Researcher: The target is a helix-turn-helix XRE domain protein from Desulfuromonadales, and the binder is an antibody Fv.

Target sequence: MKRPDAKEMKRLRQEFFNDIEEGRITLAEATRRMRKILGMNRREYAEKVLKIGFETLQAVETGKGNPTLKTLKIIGAPFGLEVGFVRKKGE

Starting design: VH: QVQLVQSGAEVKKPGSSVKVSCKASGGTFTRKRMHWVRQAPGQGLEYLGYIVPKSGYTNYNEKFKGRVTITADKSTSTAYMELSSLRSEDTAVYYCARPDYYNGYPVDFYWGQGTMVTVSS VL: DVVMTQSPLSLPVTLGQPASISCRSSQSLLSDDGPTYLYWFQQRPGQSPRRLIYKISNRFSGVPDRFSGSGSGTDFTLKISRVEAEDVGVYYCMQQQKPPYTFGQGTKLEIK

Folding the sequences together gives this model.
Amino acid sequence: MKRPDAKEMKRLRQEFFNDIEEGRITLAEATRRMRKILGMNRREYAEKVLKIGFETLQAVETGKGNPTLKTLKIIGAPFGLEVGFVRKKGE
Amino acid sequence: QVQLVQSGAEVKKPGSSVKVSCKASGGTFTRKRMHWVRQAPGQGLEYLGYIVPKSGYTNYNEKFKGRVTITADKSTSTAYMELSSLRSEDTAVYYCARPDYYNGYPVDFYWGQGTMVTVSS
Amino acid sequence: DVVMTQSPLSLPVTLGQPASISCRSSQSLLSDDGPTYLYWFQQRPGQSPRRLIYKISNRFSGVPDRFSGSGSGTDFTLKISRVEAEDVGVYYCMQQQKPPYTFGQGTKLEIK
């Protein structure tokens, strides 16, 4: 997978943070987006950047896992993200 | 509850500019993108662009060749759309619209009441 | 730009009967990093548009379950299982996948 150059990475990060702060994407989508921005496949990112199991990352990216708080903190850290509650703006 | 209230109808001459406002009440303004859409009489919807007020990030429909400028004033929770070098084809109702997402899930998609802009010589 | 093409543009329907509206994109809206942001809106005469469907097949809160969406890639469909008098209006598909975002031309649904 090709890594974006510096200008493209800046644009992709800005779009990502806009989407995150707007609430436009899910945790699963955000997790997948973060590694795509760095141009890395799932195994590469899991093992070299996050230092977690491939299947652990895959479960979060597909929305089918039950990740621990520790795993979520690890996933957010490379992009300076923290785990917290968001208020659901109902109806 | 989010409400989007737009400025009133305008009549403009060709070659001039118009600036339509859209004031949001309720919910968080700065992090939610605001879309601008228009509809010529008897015609379909046409997309103009959006702004994310917090970052100032904008994205425009190139069809308008730099004639459209979208801005936001965070202190008044108001977005603006300015269209310059007006022509008769720009006669339309202009809408602001705002999806309201939470955790990837759009709870709602709000539309302003529309602002009629008439361009006539 | 992604061109969204709806058919039919005019759809007279007998009350209580099903209706089907097609929307086709000039480019695939598939995404390998997320869902397809394909929306449907309804506009009653003299009113602002209002939301119906997001992400191809999901109804917004308060939308009756007689409305359903389906499709993938380039071909998308809005179905109304039993048309009611209140369903009269113009229906638009919209893609928010590839900027600039674009609408279909609209399909005017009316009762025969």

What is the site like?

Modeller: It is highly charged. Numbering each chain sequentially, it includes a largely acidic helix face from Gln14 to Glu22, a loop at Gly23 and Arg24, a helix bearing Glu29 and Lys36, and a tail around Lys89. All structures and binding effects here are computed, not measured.

Researcher: What happens with VH valine 52 to leucine and asparagine 103 to glutamine?

Modeller: Computed binding goes down, so the start remains the reference, our best design so far. VH Val52 rests against target Asn18, while VH Asn103 grazes the target's Gly23 loop. Longer side chains may fit poorly, but the variant has no reliable pose to show this.

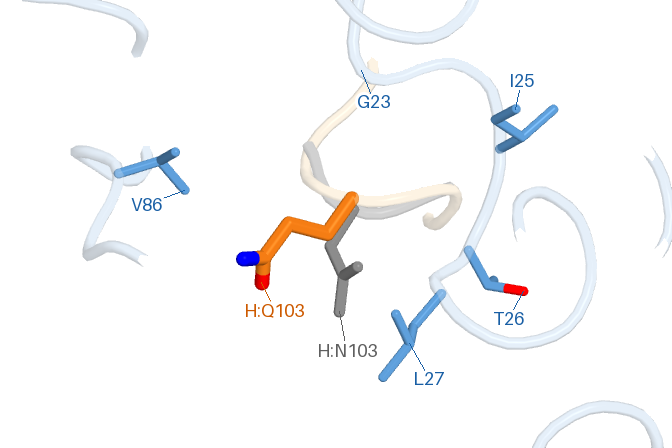
VH asparagine 103 to glutamine near target Gly23, Ile25, Thr26 and Leu27, with the old side chain gray, the new one orange and target residues blue. These views use one predicted model apiece and draw its polar contacts as dashes; the text goes by what most predictions agree on, which may be fewer bonds.

Researcher: And VL proline 35 to serine?

Modeller: Computed binding holds about level, and proline stays. Serine trades packing against target Glu29 for a hydrogen bond to it, while VL Gln96 loses its hydrogen bond to target Arg24.

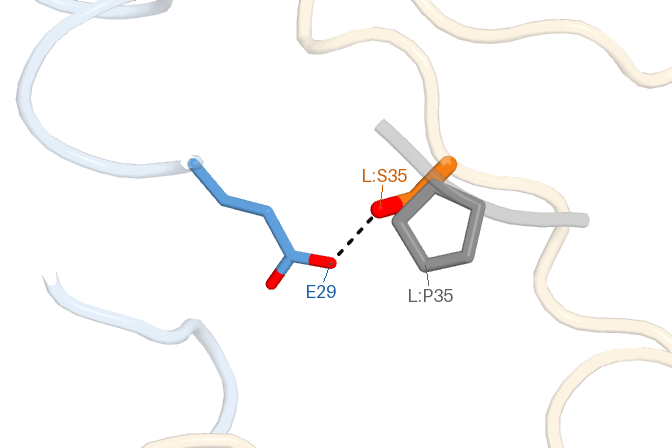
VL proline 35 to serine beside target Glu29.

Researcher: What about VH serine 55 to asparagine?

Modeller: Computed binding goes up, making this the reference. Both residues hydrogen-bond to target Asn18. The longer amide, with separate donor and acceptor groups, may meet it at a better angle or distance.

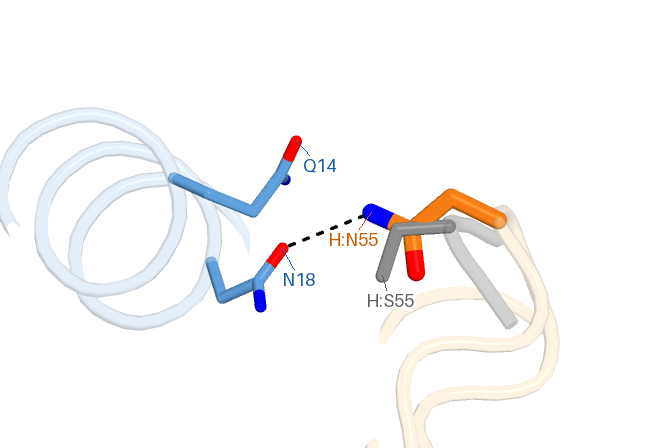
VH serine 55 to asparagine with target Gln14 and Asn18.

Researcher: Suppose VH tyrosine 101 to glycine accompanies VL proline 35 to serine.

Modeller: There is little change in computed binding, and neither is kept. Glycine gives up the ring's packing on target Glu22, Gly23 and Arg24. However, VH Gly104 gains a backbone hydrogen bond to target Ile25, and VL Ser35 bonds to target Glu29, which may compensate.

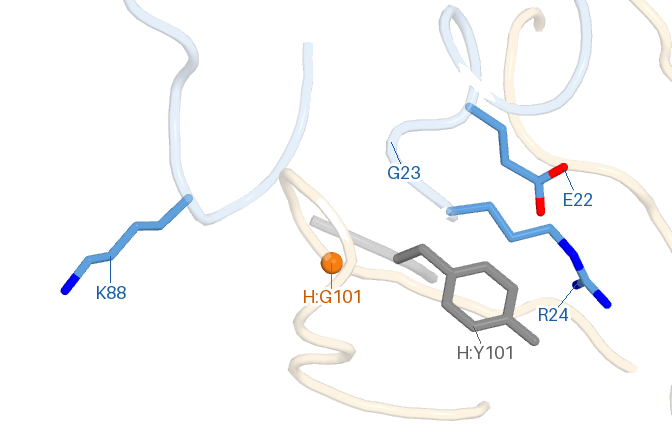
VH tyrosine 101 to glycine near target Glu22, Gly23, Arg24 and Lys88.

Researcher: How do VH valine 52 to threonine and tyrosine 101 to valine fare?

Modeller: Computed binding goes down sharply, so the reference stands. No dependable pose emerges. Threonine adds polarity where valine meets target Asn18, and a short, branched residue replaces the ring over the target loop. Either could be responsible.

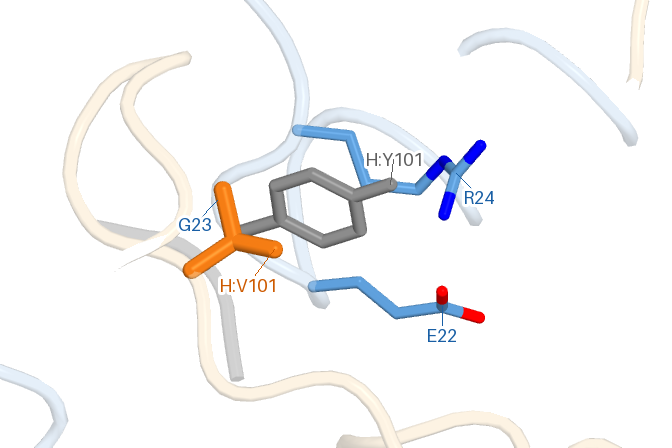
VH tyrosine 101 to valine with target Glu22, Gly23 and Arg24.

Researcher: What does VL proline 35 to serine do alone on this reference?

Modeller: It leaves computed binding about the same and is not carried forward. This time serine makes no lasting target contact, suggesting that proline's packing against target Glu29 is dispensable.

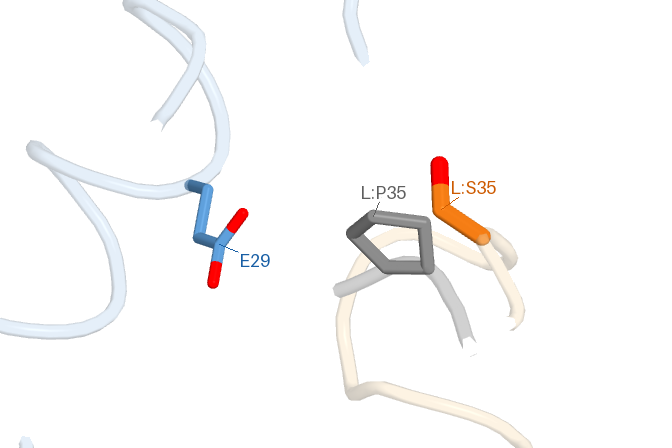
VL proline 35 to serine near target Glu29.

Researcher: And VH tyrosine 101 to lysine with VL proline 35 to leucine?

Modeller: Computed binding goes far down, and both are dropped. Lysine might be repelled by target Arg24, which the tyrosine touches, or leucine might crowd target Glu29. Without a trustworthy pose, these remain guesses.

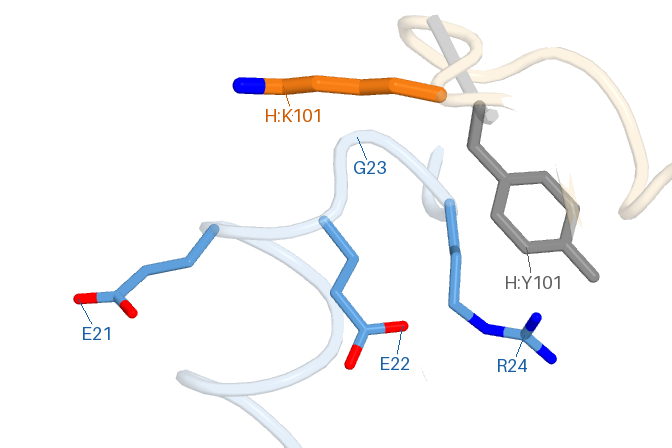
VH tyrosine 101 to lysine beside target Glu21, Glu22, Gly23 and Arg24.

Researcher: What of VL proline 35 to arginine and glutamine 96 to tyrosine?

Modeller: With that pair computed binding goes down, leaving the reference unchanged. Arginine might seem suited to target Glu29, but both substitutions add bulk, including where glutamine only brushes target Arg24. Crowding is plausible, though the pose is uncertain.

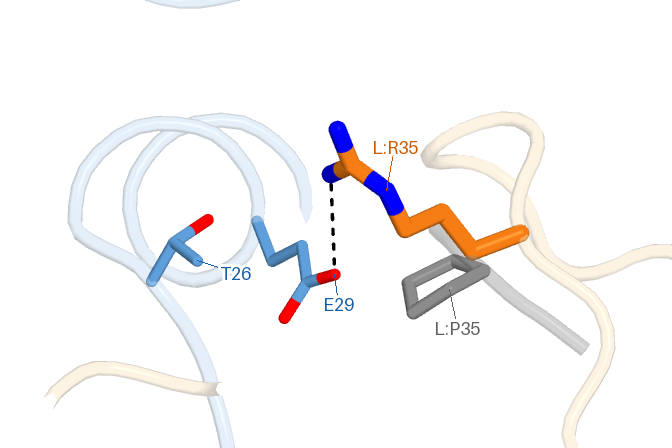
VL proline 35 to arginine with target Thr26 and Glu29.

Researcher: How about VH tyrosine 101 to glycine with asparagine 103 to phenylalanine?

Modeller: Computed binding goes down, and neither stays. In the reference, VH Asn103 makes a backbone hydrogen bond with target Gly23. The variant cannot be placed confidently, but since glycine is tolerated in another pairing, phenylalanine or the combination may disturb that backbone fit.

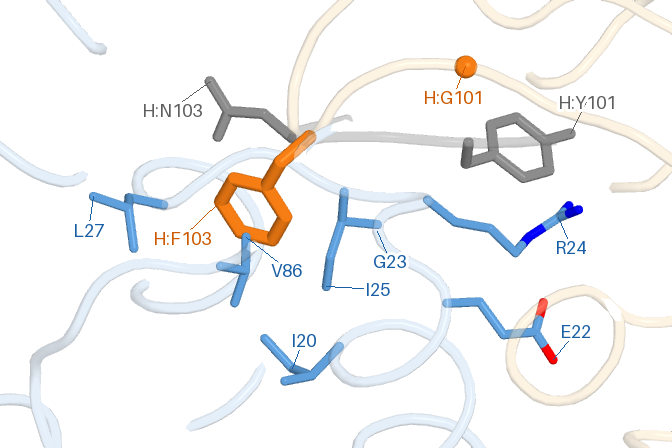
VH tyrosine 101 to glycine and asparagine 103 to phenylalanine around target Glu22, Gly23, Arg24 and Ile25.

Researcher: And VH arginine 33 to tyrosine plus tyrosine 102 to glutamate?

Modeller: This step sends computed binding down and is set aside. VH Arg33 forms salt bridges with target Asp19 and Glu22, which neutral tyrosine cannot replace. The ring against target Lys89 also goes. The variant has no convincing pose, and either loss could matter.

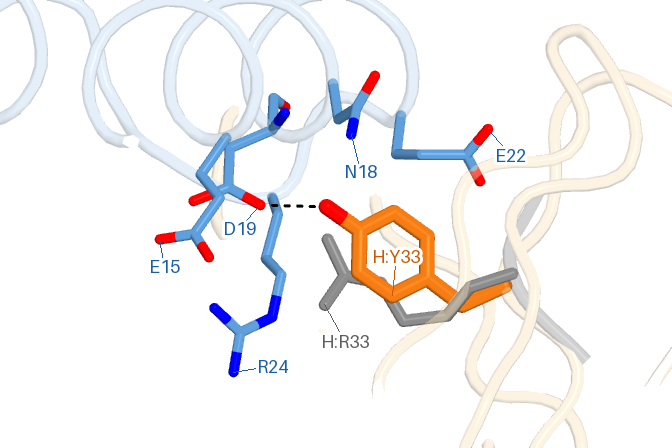
VH arginine 33 to tyrosine near target Asp19, Glu22 and Arg24.

Researcher: What follows from VL aspartate 33 to phenylalanine?

Modeller: Computed binding hardly moves, so aspartate remains. Packing shifts from target Arg32 and Lys36 to target Arg33 and Lys36, suggesting that this position does not need its charge.

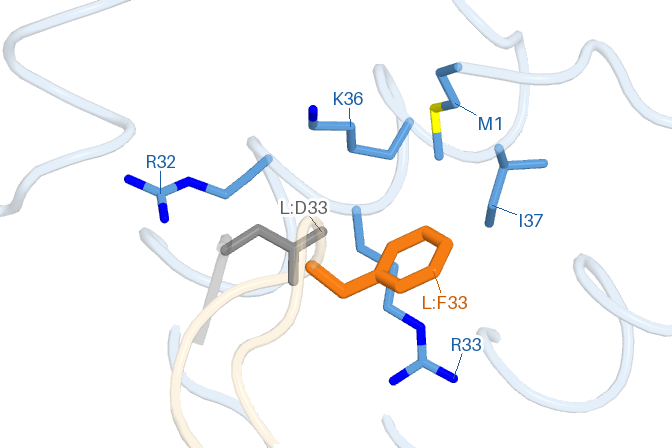
VL aspartate 33 to phenylalanine beside target Arg32, Arg33 and Lys36.

Researcher: And VH tyrosine 101 to isoleucine with tyrosine 105 to glycine?

Modeller: Down goes computed binding, and the reference holds. The first ring lies against the target loop, while the second only skims target Gly23. Lost packing or a floppier binder loop could explain it, but no clear pose settles the matter.

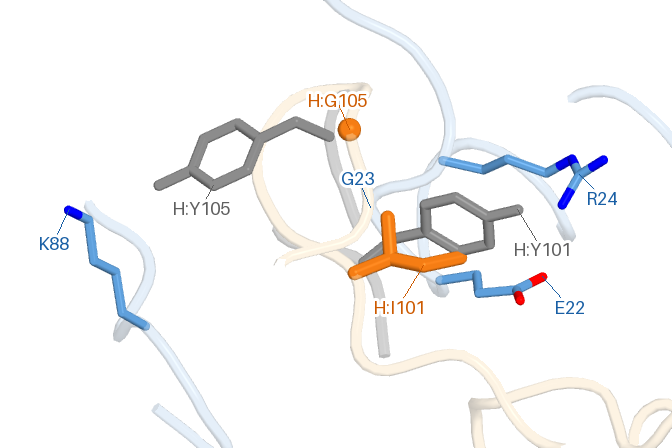
VH tyrosine 101 to isoleucine and tyrosine 105 to glycine with target Glu22, Gly23, Arg24 and Lys88.

Researcher: What about VH tyrosine 105 to arginine and proline 106 to threonine?

Modeller: Computed binding goes up markedly, and both enter the reference. The contacts do not explain it: arginine, like tyrosine, only skims target Gly23, and neither residue at VH position 106 steadily touches the target.

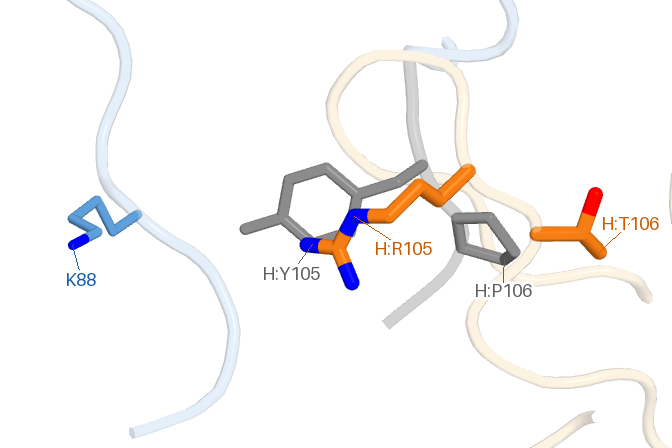
VH tyrosine 105 to arginine and proline 106 to threonine with target Lys88.

Researcher: How do VH tyrosine 101 to phenylalanine and tyrosine 102 to asparagine compare?

Modeller: Computed binding is essentially unchanged, and neither is adopted. Phenylalanine keeps the ring's packing but loses a hydrogen bond to target Arg24. Asparagine retains contact with target Lys88 and Lys89 and adds hydrogen bonds to the backbone of target Arg87 and Lys89.

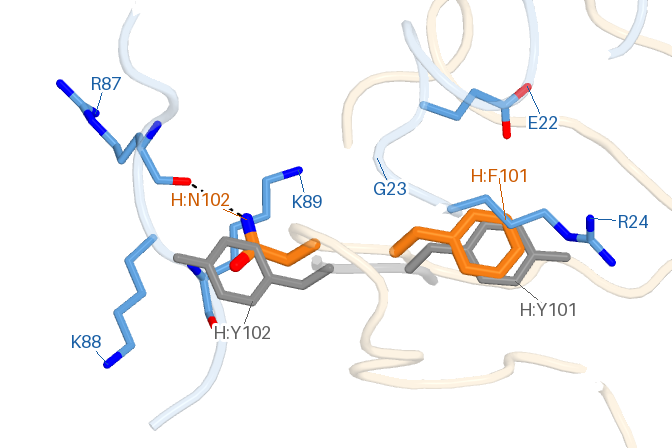
VH tyrosine 101 to phenylalanine and tyrosine 102 to asparagine near target Glu22 to Arg24 and Arg87 to Lys89.

Researcher: And VH tyrosine 102 to serine with VL glutamine 97 to threonine?

Modeller: Here computed binding goes up, giving a new reference. Serine gives up packing on target Lys88 but stays against Lys89 and hydrogen-bonds to its backbone. Elsewhere, VH Asn59 gains a hydrogen bond to target Glu15, and VL Lys55 a salt bridge to target Glu29. VL position 97 has no steady contact before or after, though it could contribute indirectly.

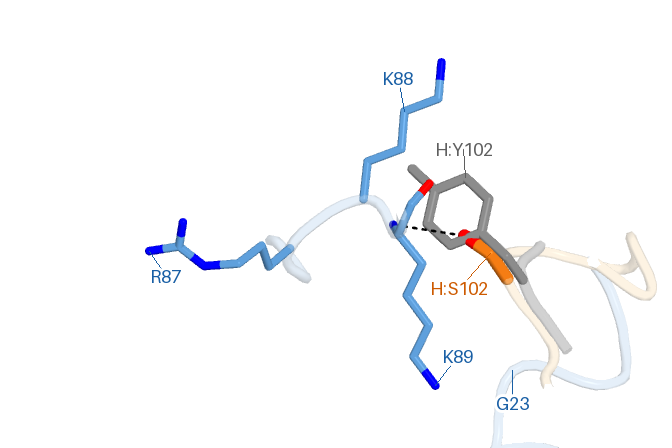
VH tyrosine 102 to serine beside target Arg87, Lys88 and Lys89.

Researcher: What happens with VH lysine 54 to alanine and tyrosine 101 to threonine?

Modeller: Computed binding goes down steeply, so both are discarded. Alanine loses the salt bridge to target Glu21, and threonine scarcely reaches target Glu22 and Gly23. Packing against target Asn18 and Glu15 also disappears. The two substitutions' effects cannot be separated.

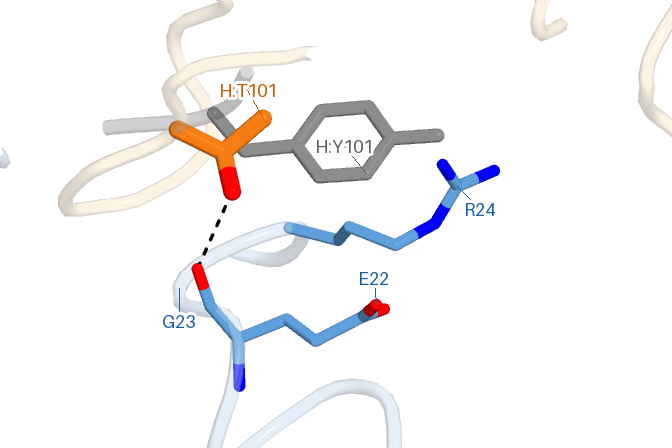
VH tyrosine 101 to threonine with target Glu22, Gly23 and Arg24.

Researcher: Which design ranks highest overall?

Modeller: It is this one: VH: QVQLVQSGAEVKKPGSSVKVSCKASGGTFTRKRMHWVRQAPGQGLEYLGYIVPKNGYTNYNEKFKGRVTITADKSTSTAYMELSSLRSEDTAVYYCARPDYSNGRTVDFYWGQGTMVTVSS VL: DVVMTQSPLSLPVTLGQPASISCRSSQSLLSDDGPTYLYWFQQRPGQSPRRLIYKISNRFSGVPDRFSGSGSGTDFTLKISRVEAEDVGVYYCMQQTKPPYTFGQGTKLEIK

It carries VH Asn55, Ser102, Arg105 and Thr106, plus VL Thr97. Its computed binding is far above the start's, with moderate confidence in the predicted interface.

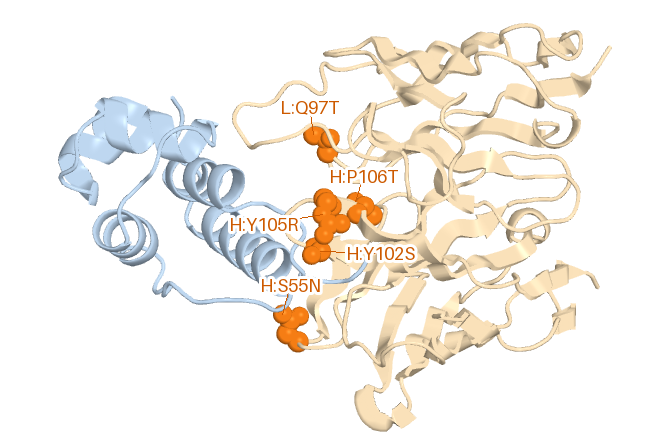
The whole final complex, with the target pale blue, the binder pale orange and side chains that differ from the start as orange spheres.

Researcher: What does this target want from a binder?

Modeller: The predictions favor positive charges facing the acidic helix: VH Arg33 at target Asp19 and Glu22, and VH Lys54 at target Glu21. Around target Asn18 they favor compact VH Val52 and the amide of VH Asn55, the only gain traced to a single substitution. VH Tyr57 and Asn59 supply hydrogen bonds to target Glu15.

At the target loop, they favor an aromatic ring at VH position 101 and backbone bonds from VH Asn103 and Gly104 to Gly23. At the tail, small, polar VH Ser102 and acidic VH Asp100 meet target Lys89. VH Arg105, favored together with Thr106, reaches target Glu91 in the final model. VL Asp32 and Lys55 complement target Lys36 and Glu29, while VL positions 33 and 35 allow some variation.

The predictions argue against removing the charges facing the acidic helix, enlarging VH Asn103 or VL Pro35, or putting valine, isoleucine, threonine or lysine at VH position 101, although glycine can be tolerated there. Those cautions all come from paired substitutions, so each remains an inference.